# Fitting a nanobody to a mostly nonpolar site on cytochrome c

How does a small set of loops grip a surface where greasy side chains lie beside charged ones? Covering nonpolar groups releases ordered water, but only a close fit makes the most of it, and burying a charge without a partner is costly. This is the problem posed by our site on cytochrome c from Mesorhizobium soli.

Target sequence: MFVLLAAAFPACILAAQERPNGQEEFRTYCASCHGISGRGNGIMAELLVKKPADLTVLAKNNGGRFPQDKVIATIDGRVEVAGHGAREMPVWGKIFRSDHEATNSAVSAEDRILALAYYIRSIQQR

Starting nanobody: QVQLQESGGGLVQAGGSLRLTCALSERTLSHISMGWFRQPPGKEREFVASLFGPLNLAHYTDSVKGRFTISRDNAENTLYLQMNSLKTEDTAVYYCAASRKPAFFYAEAYQYWGQGTQVTVSS

Computed backbone of the complex, before any changes:
């Protein structure tokens, strides 16, 4: 006579860390300058020396291919804006890594940058 | 975890000046958003000024432009509001606010708040 002891492992399930929502991250971190639609018309744009880029035309301006590695590098802060004075886009890689350390979050800075890049890809015109 | 303490309020005659100070408990001023809000008697809390840390960009409500200056001292972990040419309509409780996320004009975007300091401008 077998008694099956179902040891409920609490599979916790480490409450699986929710993956970053790229649209939410964009609205939170990018939209004030680039606009909710990404067109470079955010509420902060008038405070900047240079107009924020229209992020919806990156693929169009690159022969129809979304420049994913360059977008990732730009968000990370590894790409400098040559010849145009002080940087007016935050070094998000540094900021997100600082946030990760301060909050002990399971979500990495790299995951957040990637989520942003995928969202920007999703808003490309045609 | 971030604690904010305002000081520097008081009674001042119209045309006078005050400097508000906000001490922060954390050394992350350079990339967090910070701001000043005020609540006039019998009114809702309203935006005064913000400092977007990553770019050191200041923005002001129209009624204080040219009279108020927001600034910070990262070494002292302190946010300031210099208030010049004060008017009776500047009478309010002034609140310091901070956020690890970008925050500008909307109080709802700020995560951390001080207890406020009273500014009274007499005619």
């Amino acid at each position: 006579m077998f008694v099956l002891l179902a040891a409920a492992f609490p599979a916790c399930i480490l409450a699986a860390q929710e993956r970053p929502n790229g649209q939410e991250e964009f609205r939170t971190y990018c939209a004030s300058c680039h606009g909710i639609s990404g067109r470079g018309n955010g509420i902060m744009a008038e405070l900047l020396v240079k107009k924020p880029a229209d992020l919806t035309v990156l693929a169009k301006n690159n022969g129809g291919r979304f420049p994913q590695d360059k977008v990732i590098a730009t968000i990370d802060g590894r790409v400098e804006v040559a010849g145009h004075g002080a940087r007016e886009m935050p070094v998000w890689g540094k900021i997100f890594r600082s946030d990760h350390e301060a909050t002990n979050s399971a979500v990495s800075a790299e995951d957040r940058i990637l989520a942003l890049a995928y969202y920007i890809r999703s808003i490309q015109q045609r | 975890q971030v604690q904010l303490q305002e000081s520097g309020g008081g009674l001042v005659q119209a045309g006078g000046s005050l400097r508000l100070t906000c001490a922060l408990s954390e050394r992350t001023l350079s990339h967090i958003s910070m701001g000043w809000f005020r609540q006039p008697p019998g009114k809702e809390r309203e935006f005064v000024a913000s400092l977007f840390g990553p770019l050191n960009l200041a923005h002001y409500t129209d009624s204080v432009k040219g009279r108020f200056t927001i600034s910070r001292d990262n070494a002292e972990n302190t946010l300031y509001l210099q208030m010049n040419s004060l008017k009776t309509e500047d009478t309010a409780v002034y609140y310091c606010a901070a956020s690890r996320k970008p925050a500008f004009f909307y109080a709802e975007a700020y995560q951390y708040w001080g207890q406020g300091t009273q500014v009274t401008v007499s005619s």

Numbering runs sequentially along each chain and follows no antibody scheme. All structures here are models, and every statement about binding comes from a computed assessment of the interface, not from a measurement.

The target offers helical residues, including T28, Y29, L47, W92 and I95, and loop residues, including I43, M44 and the E88, M89, P90 stretch. The nanobody reaches the site with its three binding loops, CDR1, CDR2 and CDR3. Each mutant is built from, and compared with, the current lead, which at first is the starting nanobody.

## 1. P102E

With P102E in CDR3, predicted binding is reduced. The binder's proline lies against target T28 and Y29, whereas the glutamate mutant cannot be placed with confidence. Proline restrains the backbone and offers a nonpolar ring to the tyrosine. Glutamate gives up both and adds a charge, which may explain the loss.

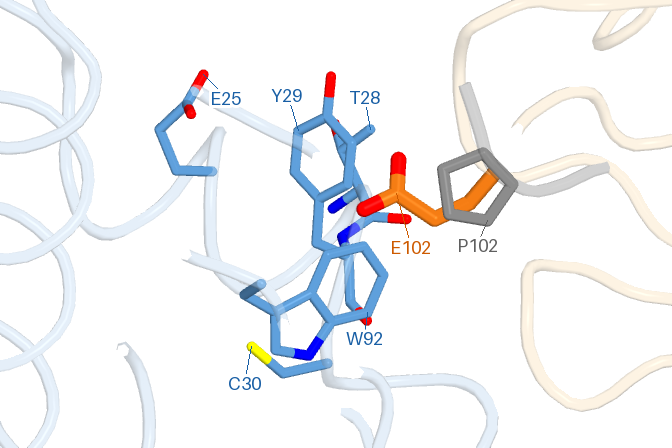
P102E laid onto the earlier pose near target T28, Y29 and W92, with the old side chain gray, the new one orange and target residues blue. These views use one predicted model apiece and draw its polar contacts as dashes; a bond that most other predictions lack is treated as absent in the text.

## 2. K101R

The CDR3 edit K101R is expected to give a weaker binder. The lysine touches target T28, but with arginine no reliable pose emerges. Since the positive charge is kept, the difficulty may lie in fitting the broad, flat guanidinium group where a slender lysine sits.

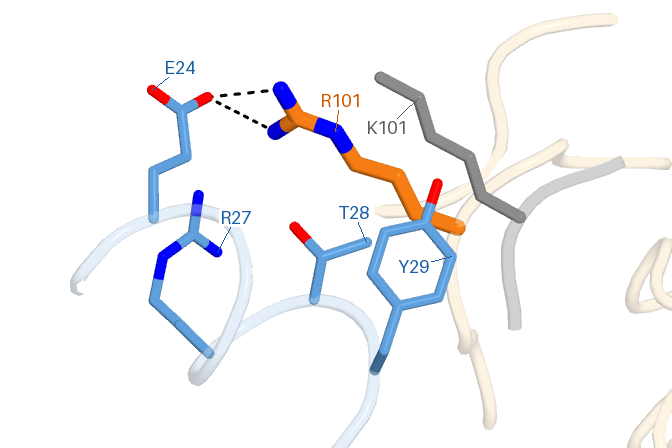
K101R beside target E24, R27, T28 and Y29.

## 3. A58T

A58T, in CDR2, improves predicted binding by a large margin, and this mutant becomes the current lead. Neither alanine nor threonine holds a steady contact with the target, and binder F105 even loses its contact with target I43. The contacts do not explain the gain. Threonine favors extended backbone conformations, so it might steady this edge of CDR2.

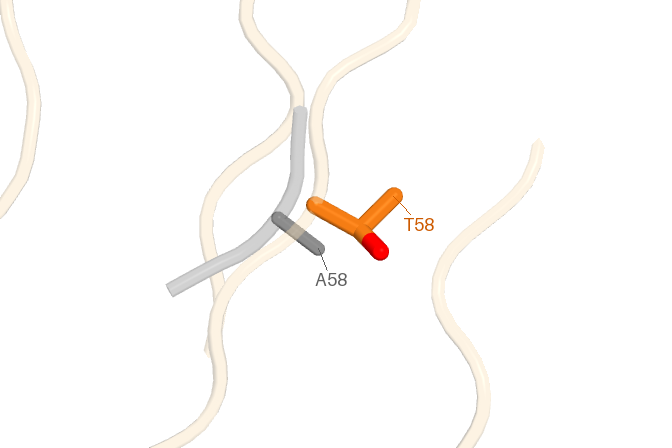
A58T, with no target residue close enough to be drawn.

## 4. L55I and Y106R

Combining L55I in CDR2 with Y106R in CDR3 is expected to make a stronger binder, and both edits are carried forward. Isoleucine covers target E88, M89 and P90, just as leucine does, with its branch nearer the backbone. Binder position 106 has no steady target contact with either side chain, while the neighboring F105 regains target I43. Because the edits arrive together, neither can be given the credit.

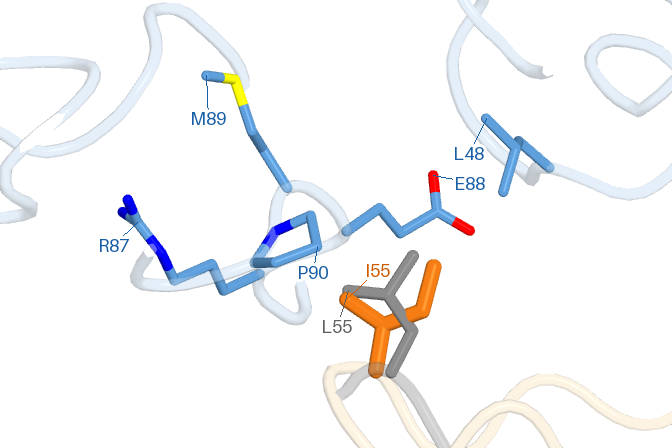
L55I next to target E88, M89 and P90.

## 5. P54F

Predicted binding falls sharply with P54F in CDR2. Phenylalanine keeps the proline's contacts with target P90 and I95 and also reaches target W92. However, binder F52 loses target P90, and binder F105 loses target M44. The larger ring, or the loss of proline's rigidity, probably disturbs the surrounding fit. An added aromatic contact need not help the interface as a whole.

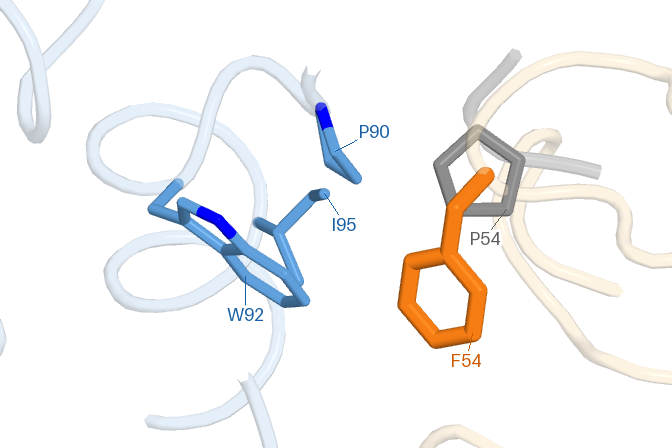
P54F facing target P90, W92 and I95.

## 6. I55V

The I55V mutant is expected to be a weaker binder. Valine in this CDR2 position meets the same target residues as isoleucine: E88, M89 and P90. It is one carbon smaller, so it plausibly fills the space against that loop less completely.

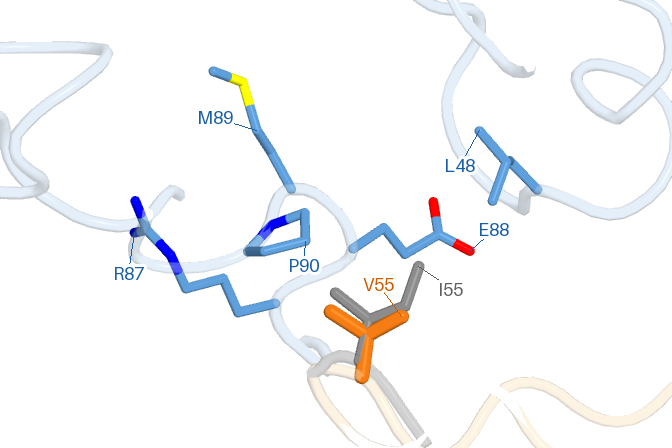
I55V alongside target E88, M89 and P90.

## 7. H31A and I55K

When H31A in CDR1 accompanies I55K in CDR2, predicted binding is greatly reduced. Binder position 31 has no steady contact in either the current lead or the mutant. At position 55, lysine leaves target E88, M89 and P90 for A86, and the whole pose shifts.

Binder P54 loses target P90 and I95, and binder L57 loses target L47. In exchange, the binder's I32, F52 and F104 meet the target's P90, L48 and L47, respectively. Replacing a nonpolar contact with a charge is a plausible cause, although H31A may contribute.

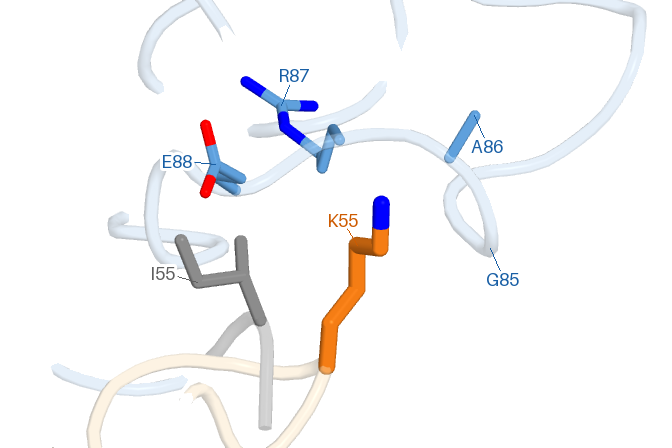
I55K near target A86, R87 and E88, with the old binder laid onto the new pose.

## 8. G53V

G53V, in CDR2, improves predicted binding and joins the current lead. Position 53 makes no steady target contact as glycine or valine, but its surroundings change. Binder F52 gains target W92, and in CDR1, L29 meets target A102 while S30 forms a hydrogen bond to target S98. Valine allows far fewer backbone conformations than glycine, so it may help by organizing the loops.

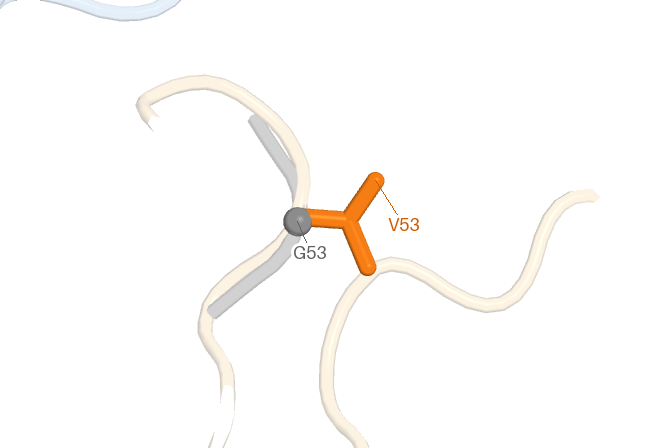
G53V, with no target residue within drawing range.

## 9. P102V

A weaker binder is expected from P102V. Valine keeps the CDR3 proline's contact with target Y29 but loses target T28. Further away, binder L29, S30 and I55 part from target A102, S98 and M89, respectively. Valine is nonpolar and close to proline in size, which suggests that the ring's shape or backbone restraint matters in this loop.

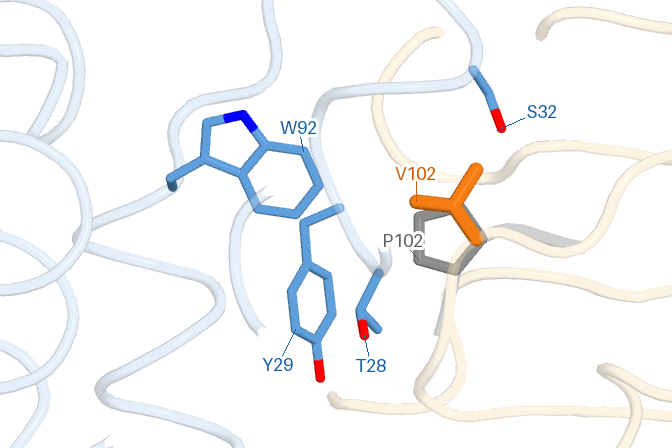
P102V near target T28, Y29, S32 and W92.

## 10. P102V and A109D

Pairing P102V with A109D, both in CDR3, reduces predicted binding. This time valine touches both target T28 and Y29, and position 109 has no steady contact before or after. Binder I32 gains target Y29 and binder R100 gains target T103, but the L29 and S30 contacts of CDR1 disappear, as does that of binder F105 with target M44. The aspartate does not rescue the valine edit.

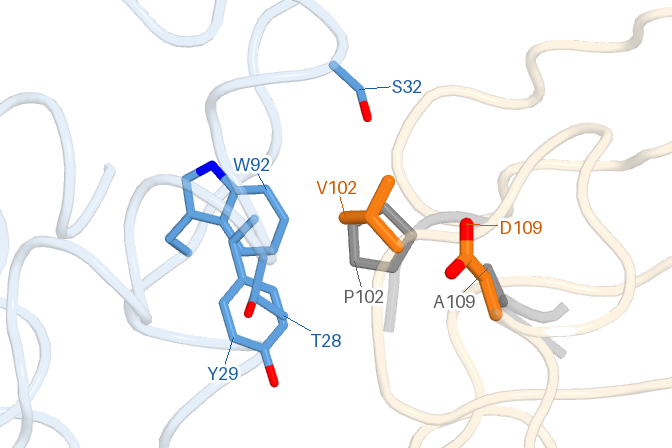
P102V and A109D, with target T28, Y29, S32 and W92 drawn.

## 11. S30H and P102L

With S30H in CDR1 and P102L in CDR3, the nanobody is expected to be a much weaker binder. Its pose becomes too uncertain to assign contacts. The edits replace the serine bonded to target S98 and the proline against target T28 and Y29, each with something bulkier. Crowding at either place could be responsible.

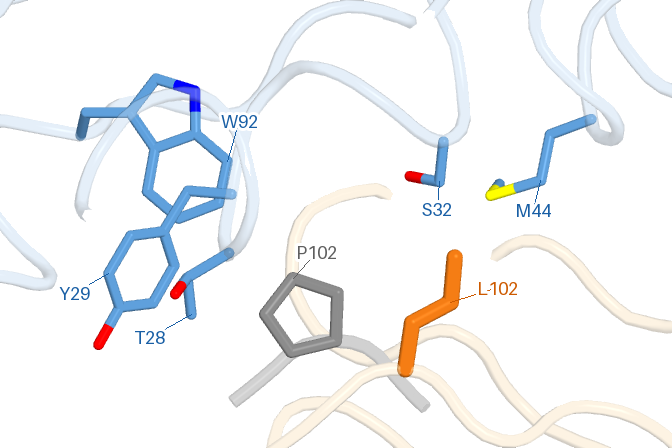
P102L among target T28, Y29, M44 and W92.

## 12. L57D

L57D in CDR2 brings a large drop in predicted binding. The binder's leucine nestles against target L47 and L48, while the aspartate mutant has no dependable placement. Two leucines offer nothing to replace the water around a carboxylate, so the likely lesson is that this patch needs a nonpolar partner.

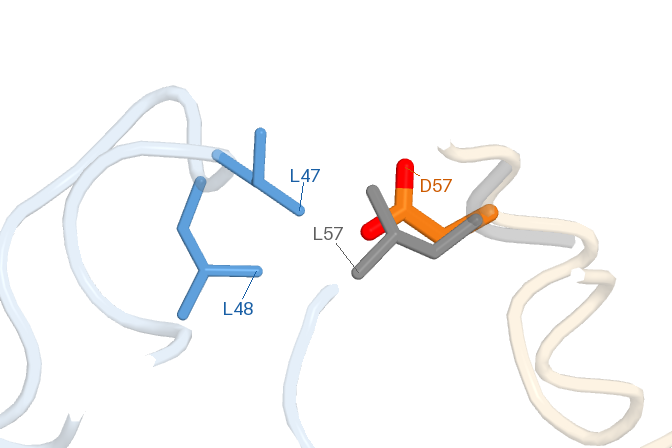
L57D laid onto the earlier pose, opposite target L47 and L48.

## 13. K101T

Predicted binding is reduced by K101T. Threonine retains the CDR3 lysine's contacts with target T28 and Y29, but binder L29 loses target A102 and binder S30 loses its hydrogen bond to target S98. Since both arginine and threonine fare worse here, lysine's long, narrow shape may be what suits the position.

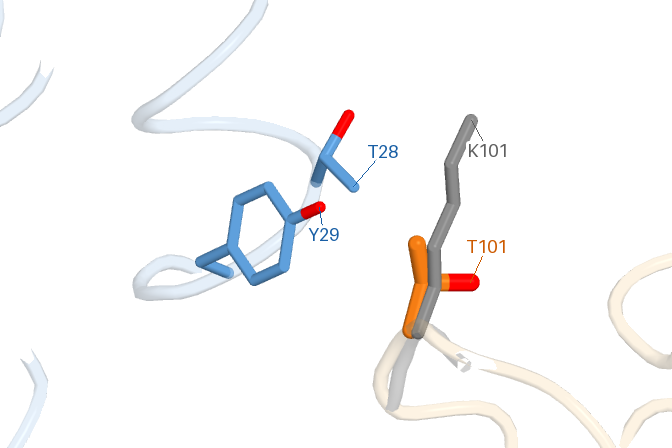
K101T against target T28 and Y29.

## 14. A109D

On its own, A109D leaves predicted binding essentially unchanged and is not carried forward. This CDR3 position still has no steady target contact. Binder I32 gains target I95 as binder L29 loses target A102. A charge seems tolerable here, which points to P102V as the main cause of the decline in mutant 10.

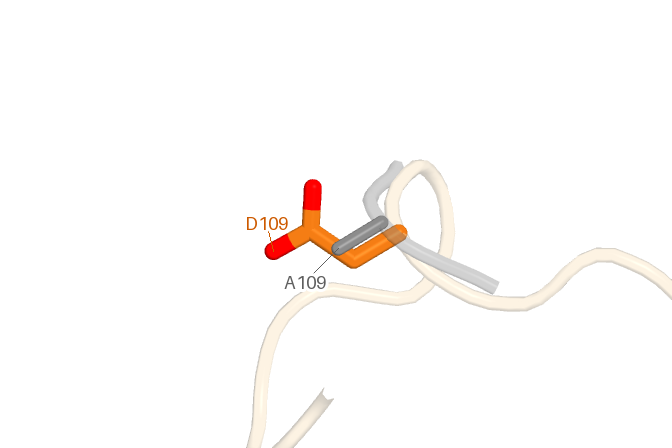
A109D, with no target residue near enough to show.

## 15. P102V and F105V

The CDR3 pair P102V and F105V is expected to bind about as well as the current lead, which stays in place. V102 touches only target Y29, V105 gives up the phenylalanine's contacts with target I43 and M44, and binder K101 loses target Y29.

CDR1 also rearranges, dropping the L29 contact with target A102 and the S30 bond to target S98. Binder T28 and the backbone of binder L29 now hydrogen-bond to that serine, and binder S30 touches target D99. Since P102V alone reduces predicted binding, F105V appears to compensate, perhaps by allowing this alternative fit.

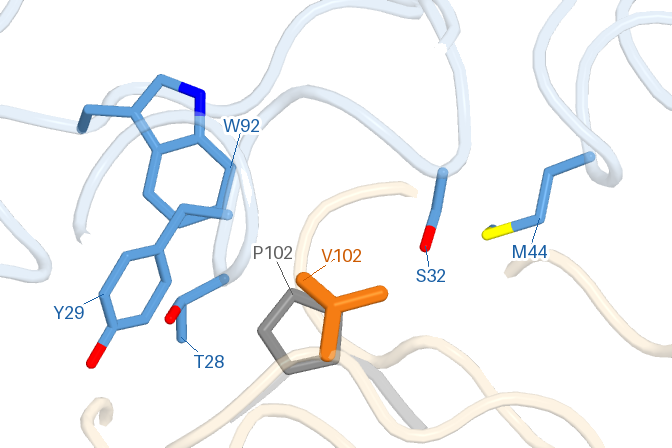
P102V in the double mutant, near target T28, Y29, M44 and W92.

## 16. I32E and K101T

Together, I32E in CDR1 and K101T in CDR3 reduce predicted binding severely. In the current lead, I32 rests against target W92 and K101 against target T28 and Y29, but the mutant yields no trustworthy pose. K101T alone does less harm, so the glutamate probably adds to the damage by bringing a charge up to the tryptophan ring.

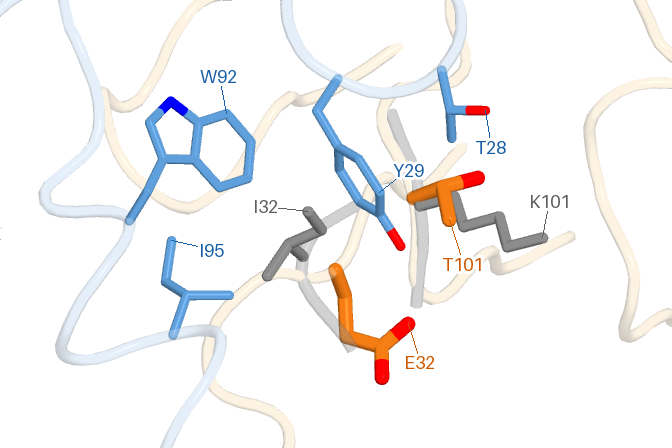
K101T and I32E, with target T28, Y29, W92 and I95.

## 17. I32L

Predicted binding holds roughly level with I32L in CDR1, and the edit is not kept. Leucine preserves the contact with target W92 and adds target Y29 and I95. Meanwhile, binder L29, S30 and F52 lose target A102, S98 and W92, respectively. The gains and losses may simply balance, leaving either nonpolar isomer acceptable.

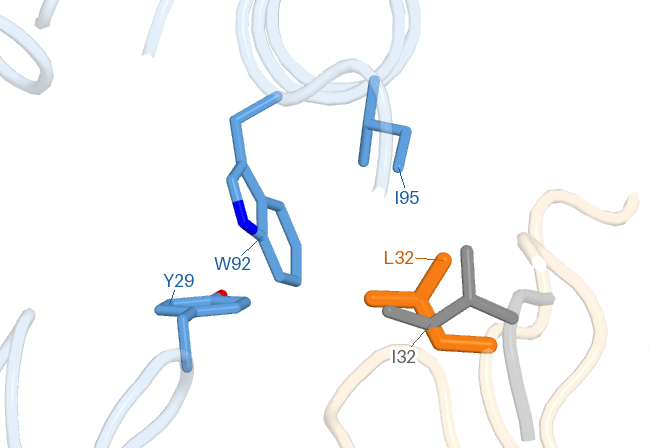
I32L beside target Y29, W92 and I95.

## The resulting design

The best design overall is mutant 8, which carries G53V, L55I, A58T and Y106R. It is expected to be a much stronger binder than the starting nanobody, though its modelled interface is only moderately certain.

Final nanobody: QVQLQESGGGLVQAGGSLRLTCALSERTLSHISMGWFRQPPGKEREFVASLFVPINLTHYTDSVKGRFTISRDNAENTLYLQMNSLKTEDTAVYYCAASRKPAFFRAEAYQYWGQGTQVTVSS

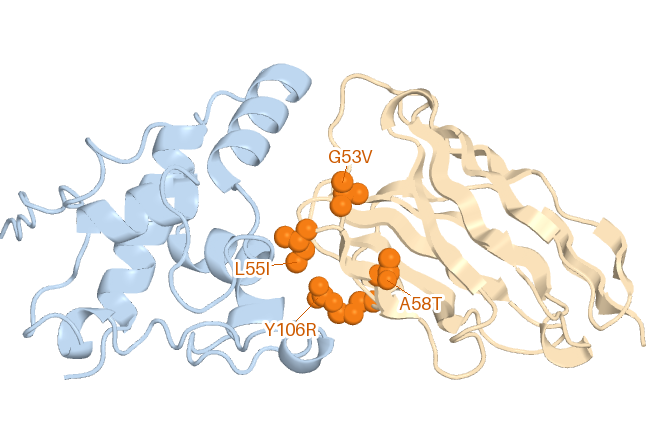
The whole final complex, with the target pale blue, the binder pale orange and side chains that differ from the start as orange spheres.

## What this target wants

The predictions favor a closely fitted, nonpolar CDR2. That means a compact proline at 54 against target P90 and I95, isoleucine over valine at 55 against target E88, M89 and P90, and leucine at 57 against target L47 and L48. Binder F52 adds contacts with target P90 and W92, and H59 with target L47. Valine at 53 and threonine at 58 are favored without steady target contacts, possibly because they shape the loop.

In CDR3, the models prefer lysine at 101 and proline at 102, facing target T28 and Y29. Binder F104 covers target S32 and M44, and R100 forms a salt bridge with target D99, though neither is tested by an edit. F105 covers target I43 and M44 but appears replaceable alongside P102V. In CDR1, isoleucine or leucine at 32 suits target W92, while the hydrogen bonding to target S98 can take more than one form.

The predictions argue against charges at binder positions 57 and 102, and probably at 32 and 55, and against an aromatic ring in place of P54. They favor keeping the overall fit over adding contacts at any one residue.